Editing a nanobody against a SpaA-like prealbumin fold domain

A phenylalanine one residue from the end of the chain stands out on this target, a SpaA-like prealbumin fold domain-containing protein from a Saprospiraceae bacterium. All three binding loops (CDRs) of the starting nanobody touched it. The structures here were predicted, and every verdict on binding was computed from them rather than measured.

Target sequence: MDKSSALIAVLLALLPSACQREELPSLPTEPPATYSTISVMVRLCDFSEDPFCEATTPIAGANVRIFASEKDLQFGEPVLFQKTTGGDGNARFDQLEGGRYYYLETQASQGIQASIESTPNNGIAYHEVLYFE

Starting nanobody: QVQLVESGGGLVQPRGSLRLSCAASGFTINKMNMSWYRQAPGKEREMVSTITPDGSLTNYSDSVKGRFTISRDNAKNTVYLHMNSLKPEDTAVYYCNALKQKNLPWGQGTQVTVSS

The two are predicted to dock like this:
């Protein structure tokens, strides 16, 4: 009487299906996604006429690249985000991860500058890049 | 960890000289405008001098112009302030930082005291 073999075969077929959950046990919890903005302003200051840089002018067409780390910035890749400044000298980067550092490299006709910005958990970080003449 | 360490301060007589150093670690300053600041007791922190990344342009506050010289050595990740013809009113704690980089921490500074 081979009822034990039939029960084992049915249980084995069910066991593999039952052991392959539709949803794996996930990590206990993921923190809520937080999204932030870096608003970059690229400005020019005339040292000789405006030594305190109170009346800076915008730099349009500056290339702003954002990196995840200092090392990535030094190597020039991978670039997370890249935009050029508009006529107002601004480049706005939305949908960034909140609560972390980003590493920026700005290229204008006046040269290349690096900078560091931190994002709030939610909101806007205003970031100024200042060139001199 | 990102850190700025100022050094070279001390007690000096009027008309004396000092050389301050600012060493950066955890980040590279060669593409940053760097500035020296000072804060005297009971006063706000004020900018003293600024230098561009390649050192091609420098600026000074009126109170130090002609007496102080800012310089940098990007290979050593370091900025300097040579202070000459020191006066009692130069007495302050001196700090360095990257200009307009609000996310970089301040160092402890270095005390400069010019006897009266």
């Amino acid at each position: 009487m081979d009822k034990s073999s039939a029960l084992i075969a049915v249980l084995l077929a069910l066991l593999p299906s039952a052991c392959q959950r539709e949803e794996l046990p996930s990590l206990p919890t993921e923190p809520p996604a937080t999204y932030s903005t870096i608003s970059v302003m690229v400005r020019l200051c005339d040292f000789s006429e405006d030594p305190f840089c109170e009346a800076t002018t915008p730099i349009a067409g500056a290339n702003v690249r954002i990196f995840a780390s200092e090392k990535d910035l030094q190597f020039g890749e991978p670039v997370l985000f890249q935009k050029t400044t508009g006529g107002d000298g601004n480049a706005r980067f939305d949908q960034l991860e909140g609560g972390r550092y980003y590493y920026l490299e700005t290229q204008a006709s006046q040269g290349i500058q690096a900078s560091i910005e931190s994002t709030p958990n939610n909101g806007i970080a205003y970031h100024e890049v200042l060139y001199f003449e | 960890q990102v850190q700025l360490v100022e050094s070279g301060g001390g007690l000096v007589q009027p008309r004396g000289s000092l050389r301050l150093s600012c060493a950066a670690s955890g980040f590279t300053i060669n593409k940053m405008n760097m500035s020296w600041y000072r804060q005297a007791p009971g006063k706000e922190r004020e900018m003293v001098s600024t230098i561009t990344p390649d050192g091609s342009l420098t600026n000074y506050s009126d109170s130090v112009k002609g007496r102080f010289t800012i310089s940098r050595d990007n290979a050593k990740n370091t900025v300097y302030l040579h202070m000459n013809s020191l006066k009692p009113e130069d007495t302050a704690v001196y700090y360095c930082n990257a200009l307009k980089q609000k996310n970089l921490p301040w160092g402890q500074g270095t005390q400069v005291t010019v006897s009266s």

That phenylalanine is the target's F132. Edits always refer to the nanobody, numbered sequentially along its chain.

The first candidate, M32S and N33K in CDR1 with N59Y in CDR2, scored far below the start. The binder's M32 had rested against target A114 and I116, and its N33 against F132. No reliable pose emerged, leaving the cause uncertain.

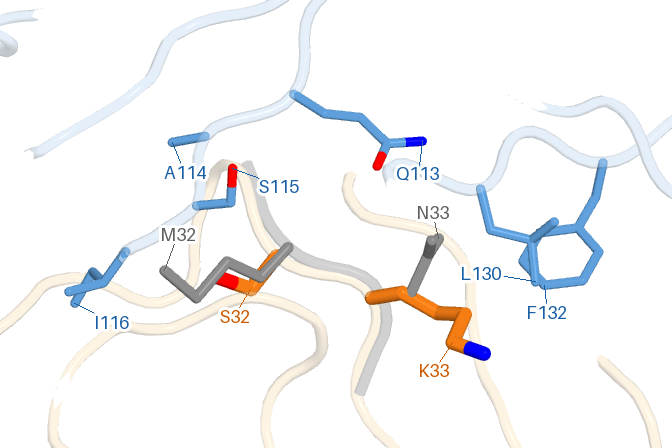
N33K and M32S overlaid on the earlier pose near target A114, I116 and F132, with old side chains gray, new ones orange and target residues blue. The close-ups each come from a single predicted structure, whose polar contacts are dashed; a bond that most other predictions lack is treated as absent in the text.

K31R, L57K and Q101S made a poorer predicted binder than the start. Arginine reproduced the contacts at position 31, but serine lost glutamine's hold on target S115 and the I116 backbone, a possible cost.

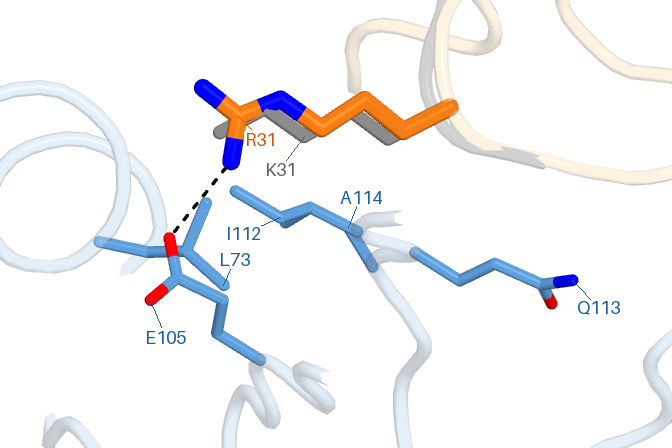
K31R beside target E105, I112, Q113 and A114.

With T52D, L57I and L104N, the modelled interface deteriorated sharply. Binder positions 52 and 57 both let go of target F132. Aspartate's charge may be unwelcome beside that nonpolar ring.

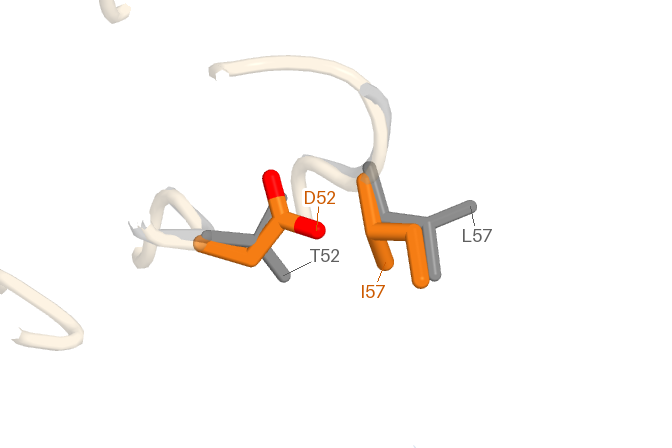
L57I and T52D, with the old binder overlaid on the new pose.

T52S, L57K and N59H, all in CDR2, scored above the start and became the best design so far. Serine and lysine stayed against target F132, while histidine kept target F47, now joined by the binder's M47 and L99. Fuller cover of that ring may have helped.

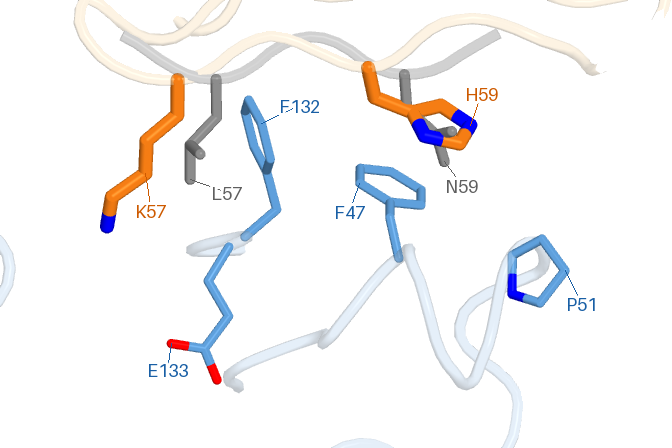
L57K and N59H near target F47, P51 and F132.

Adding I51N, S52T and H59K gave a much poorer predicted binder. Binder positions 52 and 57 drew back from target F132, and positions 47 and 99 left target F47. Position 51 usually faces a nanobody's core, so asparagine may have unsettled the loop.

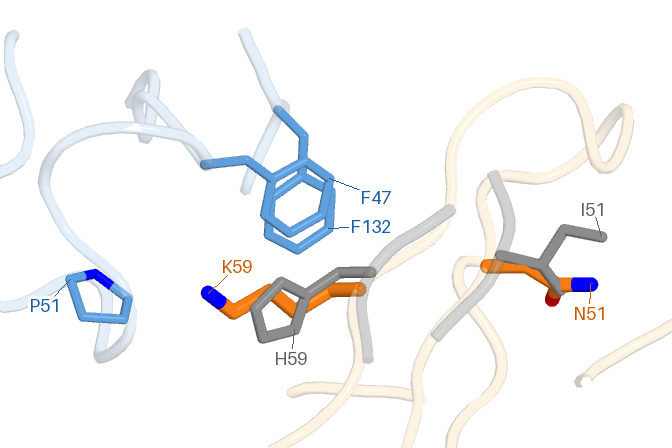
H59K and I51N near target F47, P51 and F132.

The modelled interface improved with T28I and P53F, and both were carried forward. Proline had only grazed the target, whereas phenylalanine lay across its strand residues G111, I112, Q113 and Y131. Isoleucine traded a hydrogen bond to target E70 for packing against E70 and Q74. Either edit could have contributed.

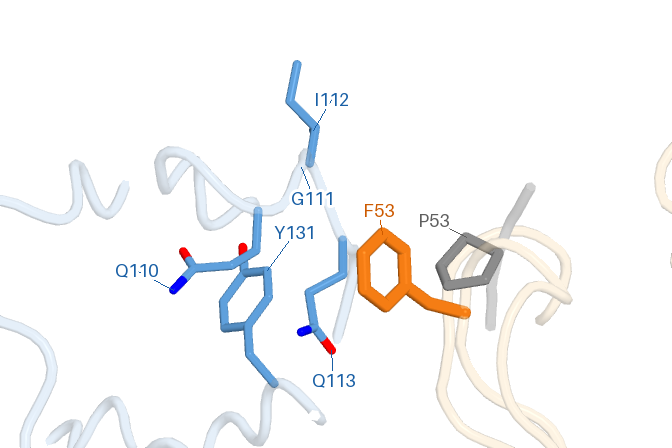
P53F beside target G111, I112, Q113 and Y131.

F53Y, L99I and N103Y scored far below that new design. Tyrosine preserved the packing at position 53, so the trouble may have lain in CDR3, where position 99 lost target L130 and position 103 lost its hydrogen bond to target E117.

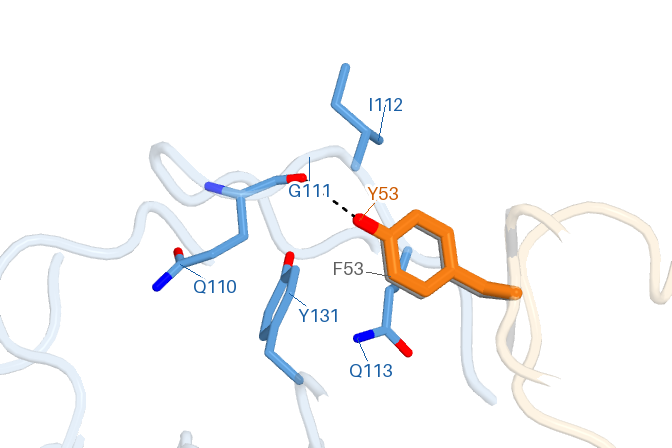
F53Y beside target Q110, Q113 and Y131.

F53L, L99Y and L104A left predicted binding about level and were not kept. Leucine at 53 reached only target Q113, but tyrosine at 99 spread over target F47, C53, L130 and F132. A gain at one site may have offset a loss at the other.

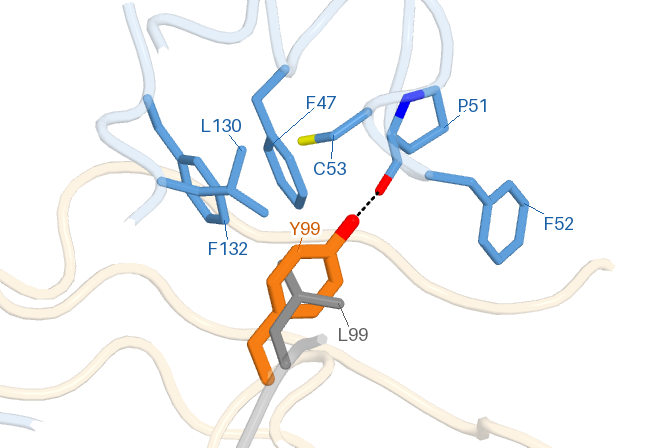
L99Y among target F47, C53, L130 and F132.

The candidate with F53W and N103D was predicted to bind far more weakly than the best design so far. Tryptophan shifted off target G111 and I112, and aspartate placed a negative charge beside target E117, where repulsion is likely.

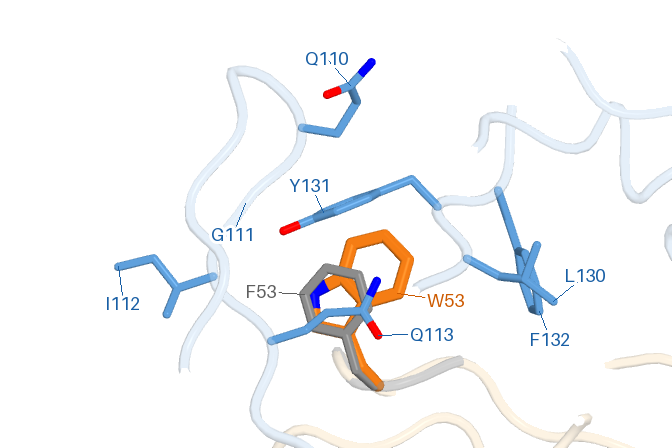
F53W near target Q110, Q113, Y131 and F132.

I28L, F53I and H59V produced a large deterioration in the modelled interface. Positions 28 and 59 kept their partners, but isoleucine at 53 retained only target Q113. A short, branched side chain probably cannot cover what the flat ring did.

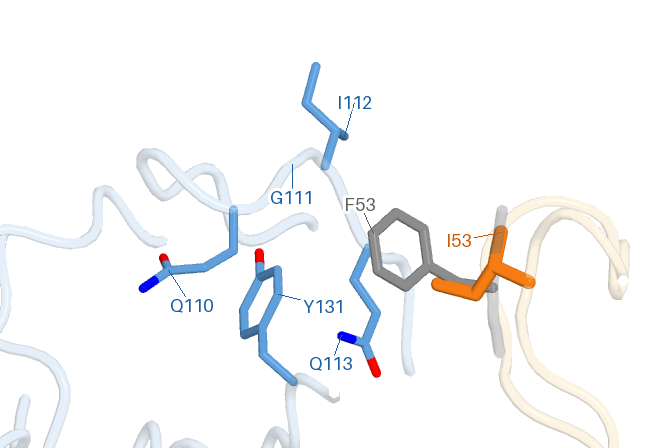
F53I beside target G111, I112, Q113 and Y131.

Pairing I28K with F53I also scored far below the best design so far. Lysine still lay against target E70 and Q74, while position 53 again shrank to Q113, adding to the suspicion that losing the ring mattered.

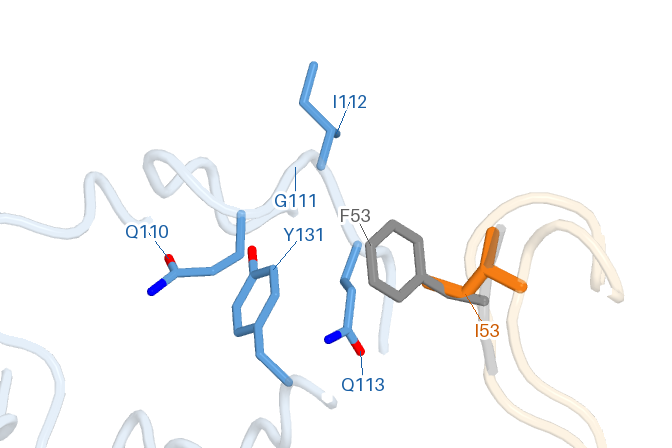
F53I in this candidate, near target Q110 through Q113 and Y131.

K31F, L99F and K102P yielded a better predicted binder, which became the best design so far. Phenylalanine at 99 kept target L130 and F132 and added target F52 and C53. Position 31 kept its contacts and proline made no lasting ones, so the wider nonpolar packing is a plausible, though unisolated, explanation.

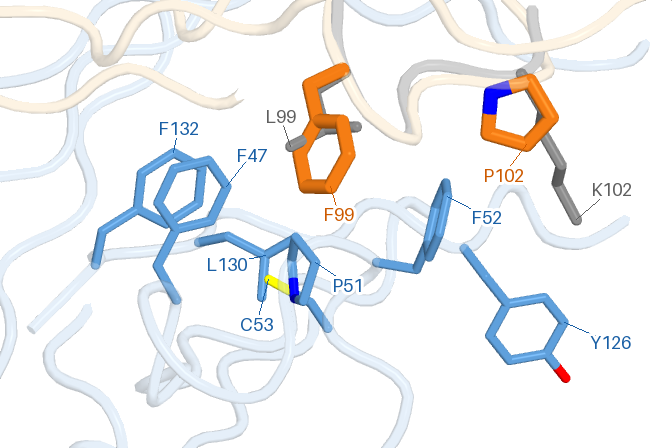
L99F and K102P with target F52, C53, Y126, L130 and F132.

Against that design, F53E, T58N and N103R were predicted to weaken binding. Arginine formed a salt bridge with target E117, but glutamate at 53 gave up target G111, I112 and Y131, which may have outweighed it.

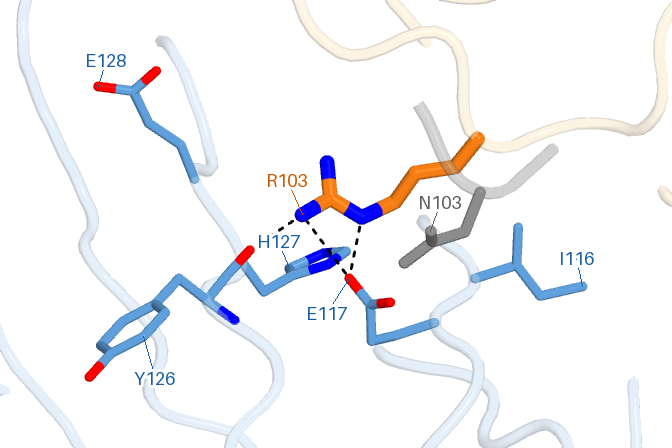
N103R near target E117, Y126 and H127, with the old binder overlaid on the new pose.

F31Y, M32A and N103V scored below the best design so far. Tyrosine maintained the backbone hydrogen bond to target A114. However, alanine scarcely reached the strand that methionine had leaned on, and valine could not hydrogen-bond to target E117.

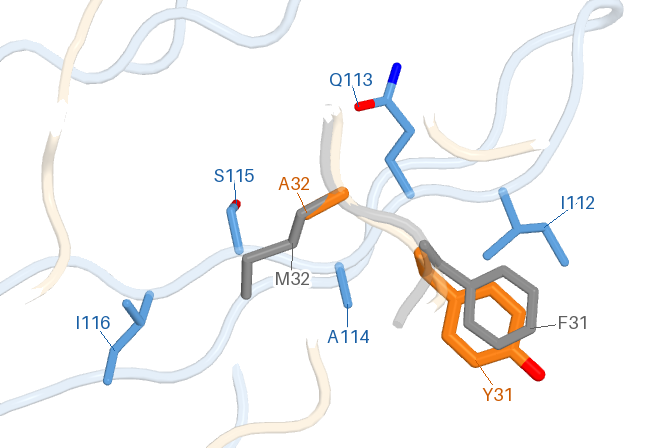
F31Y and M32A along target I112 through I116.

M32D with S52G made a far poorer predicted binder. The edits replaced side chains that had touched target A114, S115 and F132, but without a trustworthy pose the new contacts are unknown.

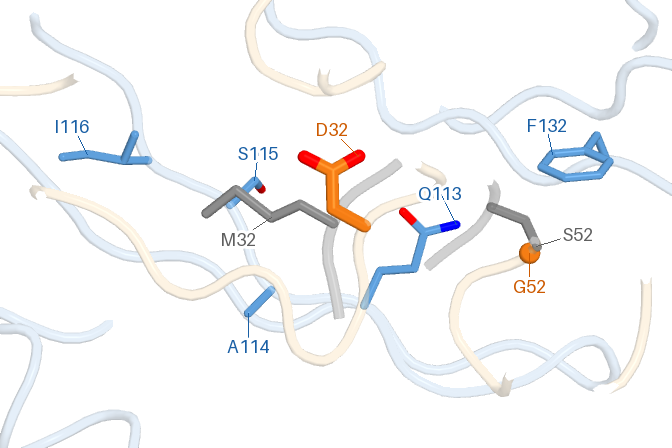
M32D and S52G overlaid on the earlier pose near target A114, S115 and F132.

The best design overall was the candidate that added K31F, L99F and K102P to the earlier T52S, L57K, N59H, T28I and P53F. It scored far above the start, and its interface was confidently predicted.

Final nanobody: QVQLVESGGGLVQPRGSLRLSCAASGFIINFMNMSWYRQAPGKEREMVSTISFDGSKTHYSDSVKGRFTISRDNAKNTVYLHMNSLKPEDTAVYYCNAFKQPNLPWGQGTQVTVSS

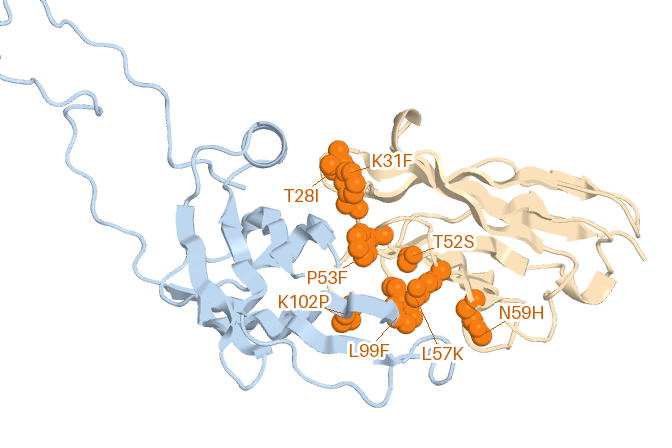
The final complex, with the target pale blue, the binder pale orange and side chains changed from the start as orange spheres.

The predictions favor a binder that covers the target's nonpolar F47, F52, L130 and F132. An aromatic ring at binder position 99 suits this patch, supported by small side chains at 50 and 52 and by K57 and H59. Phenylalanine at binder position 53 spans target G111 through Q113 and Y131. In CDR1, the favored arrangement has I28 against target E70, a backbone hydrogen bond from position 31 to target A114, and methionine at 32. In CDR3, the polar K100, Q101 and N103 supply hydrogen bonds.

Because edits came in groups, the cautions are inferences. The predictions argue against shrinking or charging binder position 32, giving up the ring at 53 without a gain elsewhere, putting a polar residue at 51, and placing an acid beside target F132 or E117.